# Mutational analysis of a minibinder against a cyclophilin-like protein

A loop tryptophan is the most distinctive residue of the site examined on this cyclophilin-like domain-containing protein from Alphaproteobacteria. The site also includes phenylalanine, tyrosine and glutamate on strands, and a loop bearing adjacent histidines.

Target sequence: MGSAGCGRAEPSDTPAKADATPPDVGKNRRPTVSTIEIVSGDRRWTARIDDTPAARDFLAQLPLKLTLKDFGGNEKIADLPRRLTREGAPDAITPRAGDVAFYAPWGNLAIFYGHGHHSPGLVPLGRIEGDVSALAGGRPVTVSIDRAATGG

Starting 92-residue minibinder: EIVYIFFKVAKEEGFKVLGVKFIEDKAKGESRFIFVVETPNGKELEVVLTITQNSLILKRGNLRFQLPRDSSEEEIYEFFKSYLKALRILNQ

This is the structural model for those sequences.
């Protein structure tokens, strides 16, 4: 079952547009689905990344090598080199396992492997496709993160 | 639940809640909420609520408030309100 069959539309939670003016043929500017790979040794996760201003800021910082530390028993976190915009982001979200987000107050990437509380300050970036249980556990995980080779 | 009581009190006291994180320490049976708030005069502060087996604790430096864990929602409301008033005064 492809991710499109999950009953979730990728742009449903996220405004689709950057602040840039669309090209003259605005009907040709389609939402862009970007995919990233998160790799730690033999382990690999693929995530779909939203077409939002914050998500584009995040993608522009790739590739990254980050040491993800456990936080709260439901997420892994690491500081990003540069903060992301909150333009167009919802005021709050309730994170679920698989969510990839940016926590604006601390400037960190957050990858959820469990559910969390309603959280002002979380900016959605995308979702991991598939199982995230291997991210659970208290030990840090060093990952390489880069855009997948997905053509436009 | 207790986080929504905090959101309500913070709003009523003129604070803006910028973020919240939750930590559970299952070995000790304790948990913490870490709120990032903006004071009415624009200062950004953390409010850390620790929930132990017996107590609710709000602590920042030398400022420490404590309440029994089985306190009523009204008592928890006044607990948060008193703490935020003190925090506002100390960070004018």
């Amino acid at each position: 079952m492809g991710s499109a069959g999950c009953g979730r539309a990728e742009p449903s939670d996220t405004p689709a547009k950057a602040d840039a003016t669309p090209p003259d043929v605005g009907k040709n500017r389609r939402p862009t689905v970007s995919t990233i790979e998160i790799v730690s040794g033999d382990r690999r996760w693929t995530a779909r990344i939203d077409d939002t201003p914050a998500a584009r800021d995040f993608l522009a910082q790739l590739p990254l090598k980050l040491t993800l530390k456990d936080f709260g028993g439901n997420e892994k976190i690491a500081d990003l080199p540069r903060r992301l915009t909150r333009e167009g982001a919802p005021d709050a979200i309730t994170p679920r396992a698989g969510d990839v987000a940016f926590y604006a107050p601390w400037g960190n990437l957050a990858i959820f492997y469990g559910h969390g509380h309603h959280s002002p300050g979380l900016v959605p970036l995308g979702r991991i496709e598939g199982d995230v249980s291997a991210l659970a556990g208290g030990r840090p995980v060093t990952v390489s993160i880069d855009r997948a080779a997905t053509g436009g | 639940e207790i986080v929504y009581i905090f959101f309500k009190v913070a709003k009523e006291e003129g604070f803006k809640v910028l973020g919240v994180k939750f930590i559970e320490d299952k070995a000790k049976g304790e948990s913490r909420f870490i709120f990032v708030v903006e004071t009415p005069n624009g200062k950004e502060l953390e409010v850390v609520l620790t929930i132990t087996q017996n107590s609710l604790i709000l602590k920042r430096g030398n400022l420490r408030f404590q309440l029994p864990r089985d306190s009523s929602e009204e008592e928890i409301y006044e607990f948060f309100k008193s703490y935020l008033k003190a925090l506002r005064i100390l960070n004018q």

All structures and mutational effects were computed, and none was measured experimentally. Each mutant was made from, and compared with, the best design at that point, termed the reference.

## G19V and K21Y

Combining G19V with K21Y greatly reduced predicted binding, and no reliable complex was obtained. In strand 1 of the reference, Lys21 lay against target Phe71, Tyr103 and Trp106 and formed a salt bridge with Glu75, while binder Gly19 only grazed the target. Lost charge or added bulk could have been responsible.

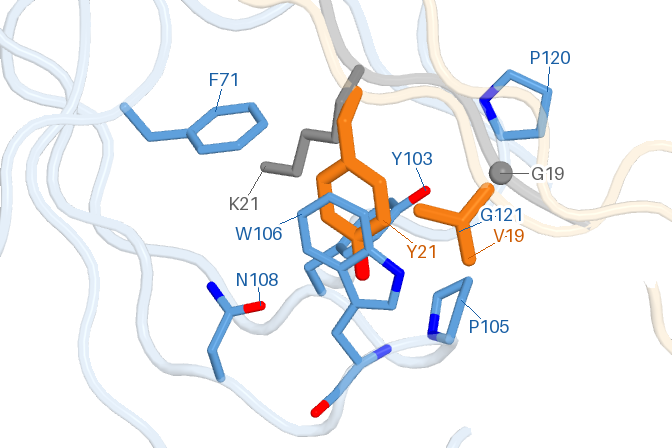
G19V and K21Y overlaid on the reference pose near target Phe71, Tyr103 and Trp106, with old side chains gray, new ones orange and target residues blue. The close-ups each come from a single predicted structure, whose polar contacts are dashed; some don't hold up in repeat predictions, and the text doesn't count them.

## I34L

I34L was predicted to be strongly deleterious. Ile34, in binder strand 2, had rested on target Trp106, whereas the mutant could not be placed with confidence. Since leucine matches isoleucine in size, the branching of the side chain probably mattered, for packing or for strand stability.

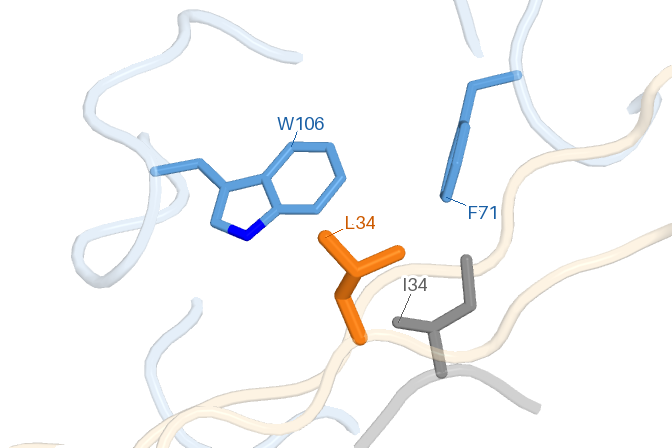
I34L beside target Phe71 and Trp106.

## F22Y

F22Y left predicted binding essentially unchanged. Either ring at this strand 1 position contacted target His117, suggesting that the hydroxyl added little. Phenylalanine was retained.

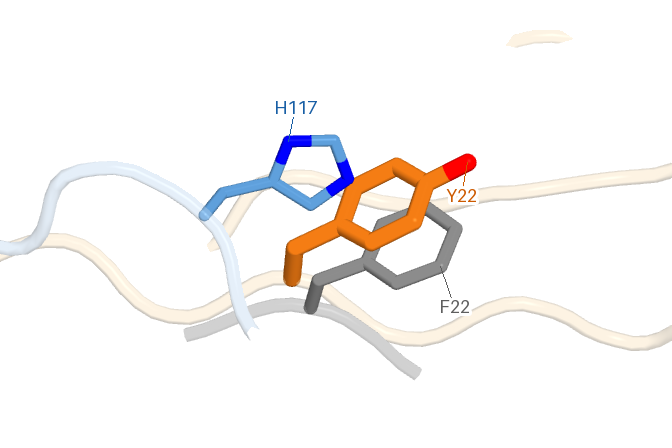
F22Y beside target His117.

## V20A and I89K

With V20A and I89K, predicted binding improved, and the mutant became the reference. Ala20, in strand 1, kept the backbone hydrogen bond to target Tyr103 and added one to the Pro120 backbone, while binder Phe7 gained contact with target His118. A smaller side chain may have let the strand approach more closely. Binder position 89, in helix 2, made no persistent target contact in either form, but its contribution was not isolated.

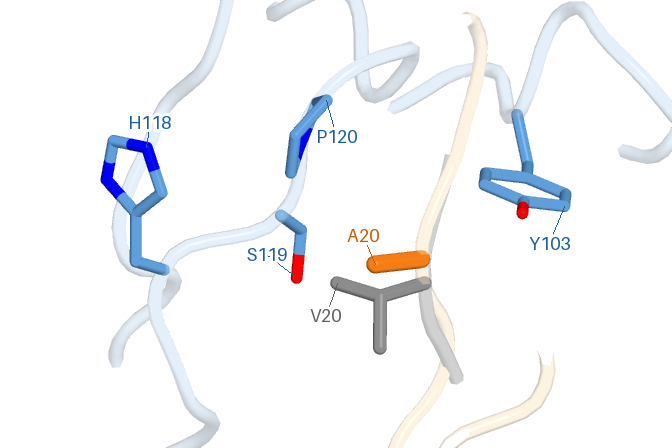
V20A among target Tyr103, His118, Ser119 and Pro120.

## L18R

Predicted affinity decreased with L18R. This strand 1 residue kept its main-chain hydrogen bond to target Gly121, but now placed a positive charge near target Arg86, which probably repelled it.

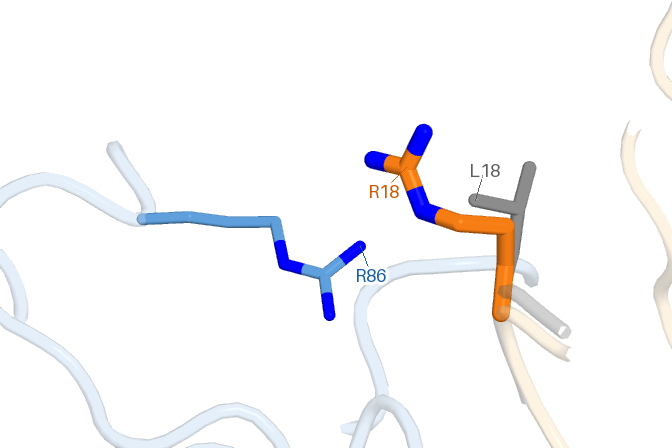
L18R near target Arg86.

## Y4F and F22Y

Together, Y4F and F22Y were predicted to be neutral, and neither was kept. Binder residue 4, in helix 1, still lay against target His118, as did binder residue 22 against target His117. Both contacts appeared indifferent to a ring hydroxyl.

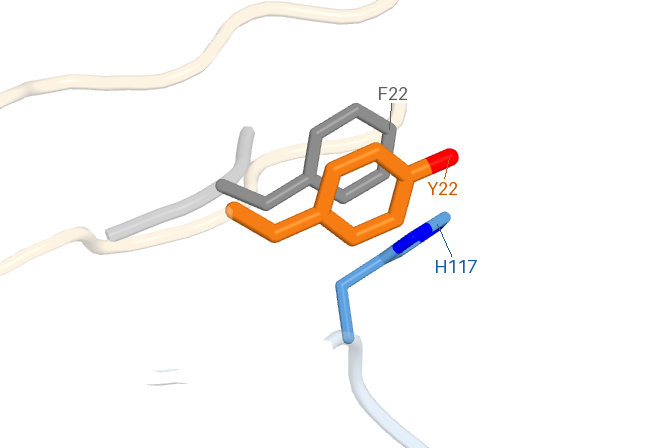
F22Y in the double mutant, with target His117.

## F7A

The F7A mutant ranked far worse and had no dependable binding mode. Phe7, in binder helix 1, had covered target His118 and Pro120. Aromatic rings stack well on both residue types, and a methyl group presumably could not fill that space.

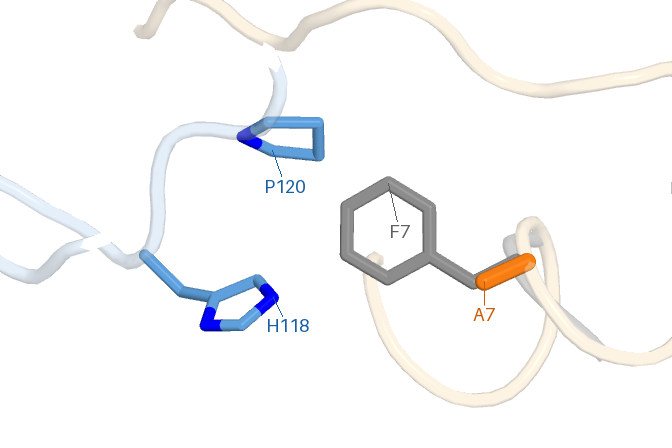
F7A overlaid on the reference pose, with target His118 and Pro120.

## I23A

I23A was predicted to be beneficial and was carried forward. Ile23, in strand 1, had touched target Phe71 and Gly72, whereas alanine touched only Phe71. New backbone hydrogen bonds joined binder Glu24 to target Gly72 and binder Ala20 to target Ser119. Removing bulk apparently allowed the main chain to settle against the target.

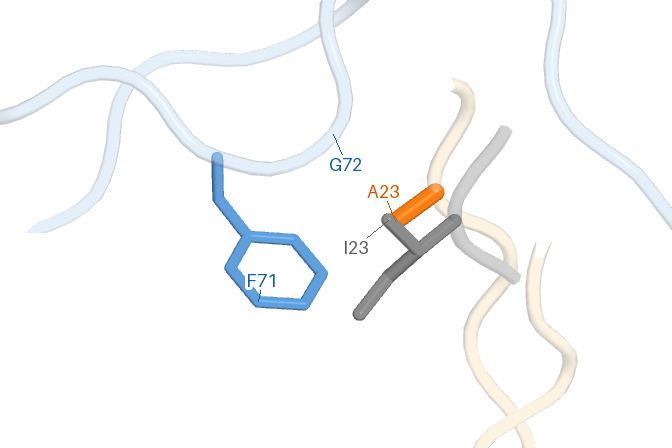
I23A beside target Phe71 and Gly72.

## A20W

Predicted binding was much weaker with A20W, and no convincing complex emerged. The backbone of binder Ala20 had bonded to target Tyr103, Ser119 and Pro120, a close approach that probably left no room for an indole.

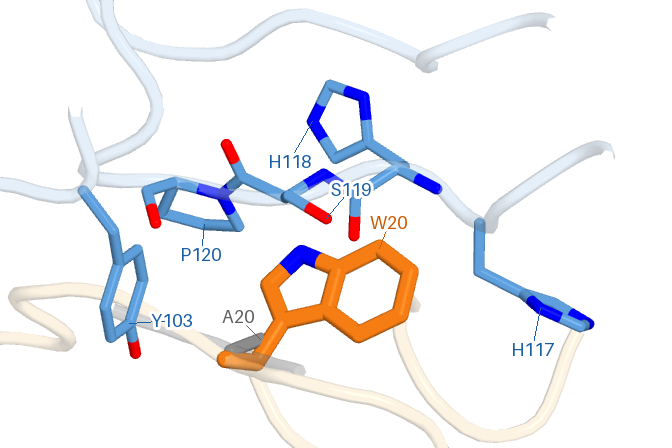
A20W overlaid on the reference pose, with target Tyr103, Ser119 and Pro120.

## F7K and L18D

The pair F7K and L18D ranked far worse, leaving the binder's placement uncertain. Lysine removed the ring that had met target His118 and Pro120. Aspartate replaced a leucine that by then only brushed target Pro105, Pro120 and Gly121. Given F7A, ring loss may have sufficed, although L18D was not tested alone.

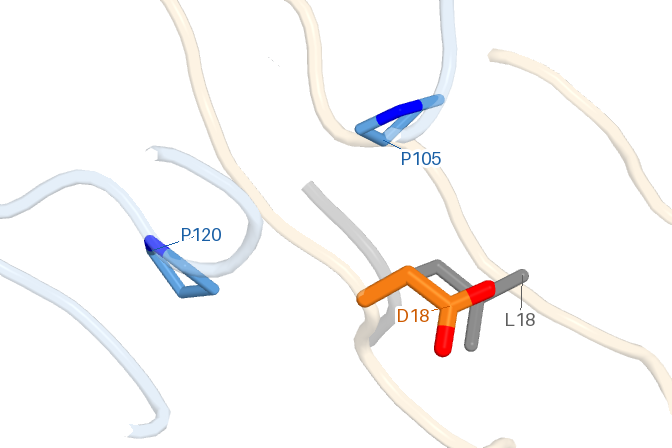
L18D overlaid on the reference pose, with target Pro105 and Pro120.

## A20L and K21E

A20L with K21E sharply decreased predicted affinity and gave no trustworthy complex. Leucine added bulk where the binder backbone met target Tyr103, Ser119 and Pro120, and glutamate reversed the charge facing target Glu75. Either could have displaced strand 1.

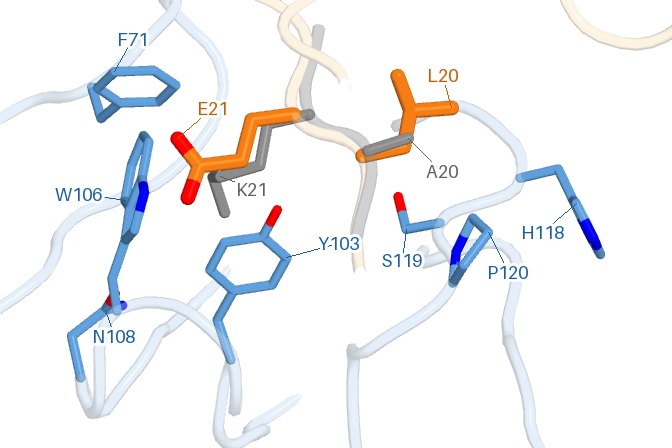
A20L and K21E overlaid on the reference pose, with target Phe71, Tyr103, Trp106 and Pro120.

## V3N

The V3N mutant ranked better and became the reference. Val3, in binder helix 1, had made no lasting target contact, and asparagine only skimmed target His117 and His118. A polar residue may suit this edge of the interface, but such marginal contacts did not explain the gain.

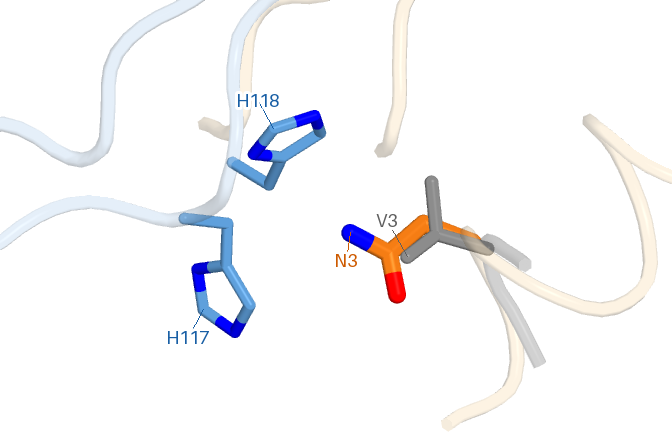
V3N near target His117 and His118.

## N3Y and F33L

Predicted binding was reduced by N3Y with F33L. Binder Tyr3 lay against target His117 and His118 and hydrogen-bonded to the His118 backbone. However, Leu33, in binder strand 2, lost the His117 contact that phenylalanine had made, and binder Ala20 lost its bond to target Ser119. These losses seemingly outweighed the new contacts, though the mutations were not separated.

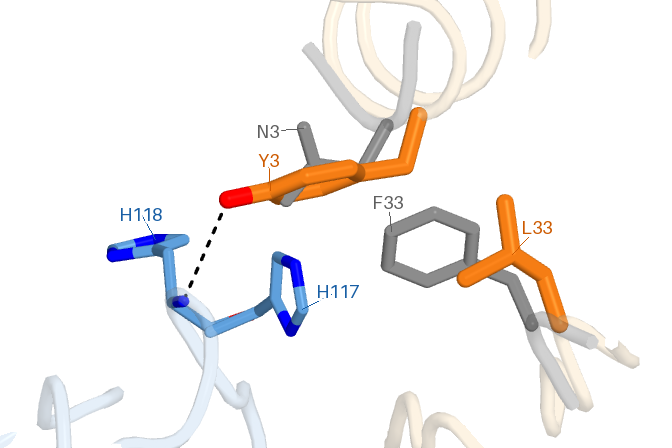
N3Y and F33L with target His117 and His118.

## K21I

K21I greatly weakened predicted binding. Isoleucine preserved the contacts with target Phe71, Tyr103 and Trp106 but lacked the salt bridge to Glu75. This implied that hydrophobic contact alone could not replace lysine, which offers both an aliphatic stem and a charged tip.

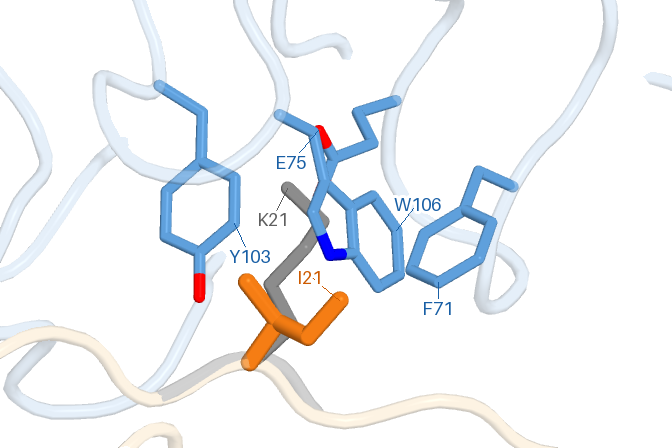
K21I among target Phe71, Glu75, Tyr103 and Trp106.

## K21M

K21M was predicted to be highly deleterious, with no well-defined complex. Methionine resembles lysine in being long and unbranched but cannot form an ion pair with target Glu75, again pointing to the charge.

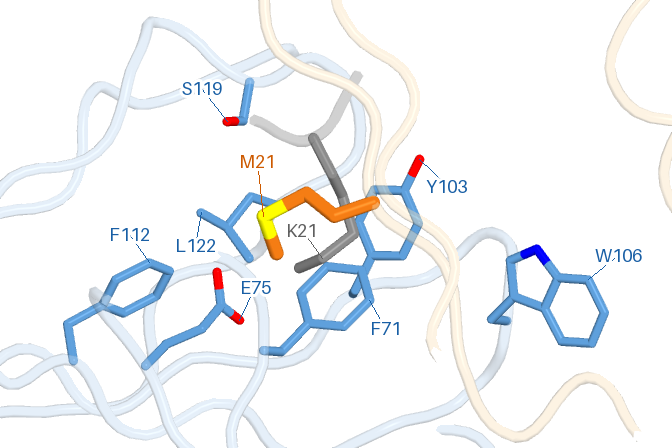
K21M overlaid on the reference pose, with target Phe71, Glu75, Tyr103 and Trp106.

## A20M and E46M

The mutant carrying A20M and E46M ranked far worse. Binder Met20 kept backbone bonds to target Tyr103 and Pro120 but lost that to Ser119. In binder strand 3, replacing Glu46 removed a hydrogen bond to target Trp106. Either loss could have contributed.

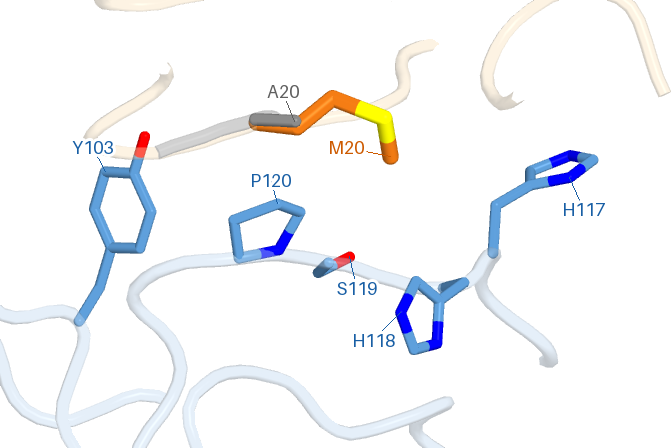
A20M with target Tyr103, Ser119 and Pro120.

## F7Y

F7Y was predicted to be neutral and was not adopted. Tyrosine maintained the packing against target His118 and Pro120 and added a hydrogen bond to the His118 backbone. That bond may only have repaid the cost of removing water from the hydroxyl.

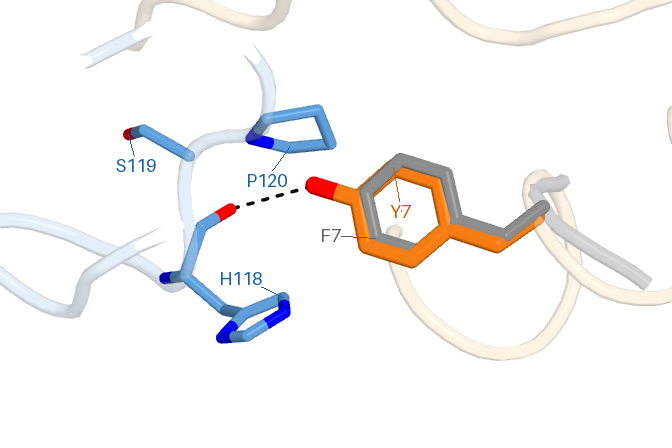
F7Y with target His118, Ser119 and Pro120.

## A20R and K21I

With A20R and K21I, predicted affinity decreased steeply, and the binder could not be reliably positioned. Arginine probably crowded the approach to target Tyr103, Ser119 and Pro120. K21I, which removed the partner of target Glu75, had already ranked far worse alone.

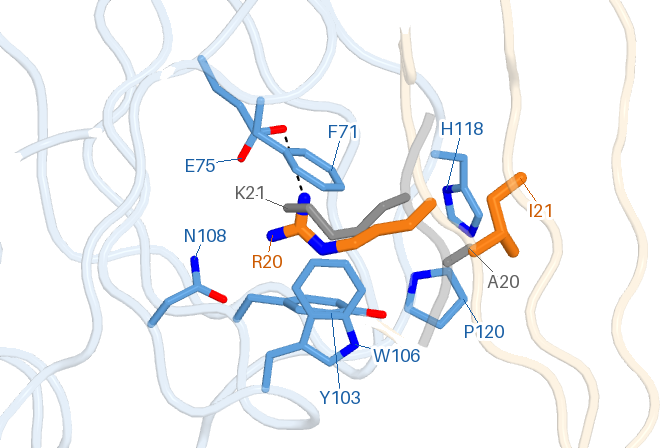
A20R and K21I overlaid on the reference pose, with target Glu75, Tyr103, Trp106 and Pro120.

## Final design: V3N, V20A, I23A and I89K

The best design carried V3N, V20A, I23A and I89K. It ranked far better than the starting minibinder, and its interface was modelled with confidence.

Final sequence: EINYIFFKVAKEEGFKVLGAKFAEDKAKGESRFIFVVETPNGKELEVVLTITQNSLILKRGNLRFQLPRDSSEEEIYEFFKSYLKALRKLNQ

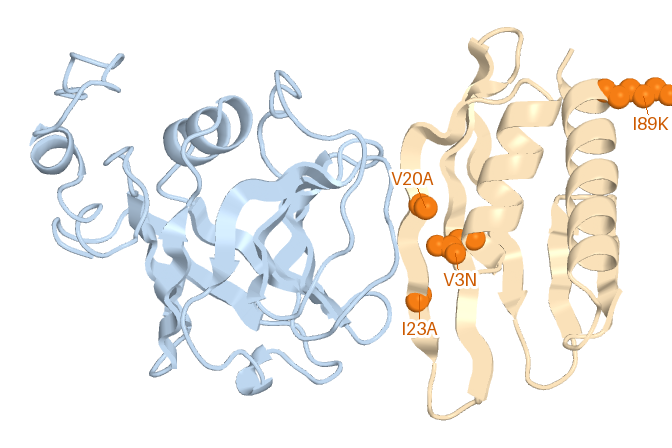
The final complex, with the target pale blue, the binder pale orange and side chains differing from the start as orange spheres.

The predictions favored a binder whose strand 1 lay close to the target, with backbone hydrogen bonds from residue 20 to target Tyr103, Ser119 and Pro120, and from residue 24 to target Gly72. Alanine suited binder positions 20 and 23. Position 21 favored lysine, which lay along the target's aromatic rings and paired with its Glu75.

Around this strand, the models favored aromatic residues at binder positions 4, 7, 22 and 33 against the target's histidine loop, with either phenylalanine or tyrosine tolerated at the first three. Asparagine was preferred to valine at position 3. Binder Ile34 and Glu46 engaged target Trp106, and the unvaried binder Val17 and Val36 met target Pro120 and Pro105, respectively.

The predictions disfavored bulk at binder position 20, loss of the positive charge at 21, removal of the ring at 7, leucine at 34, and arginine at 18 near target Arg86.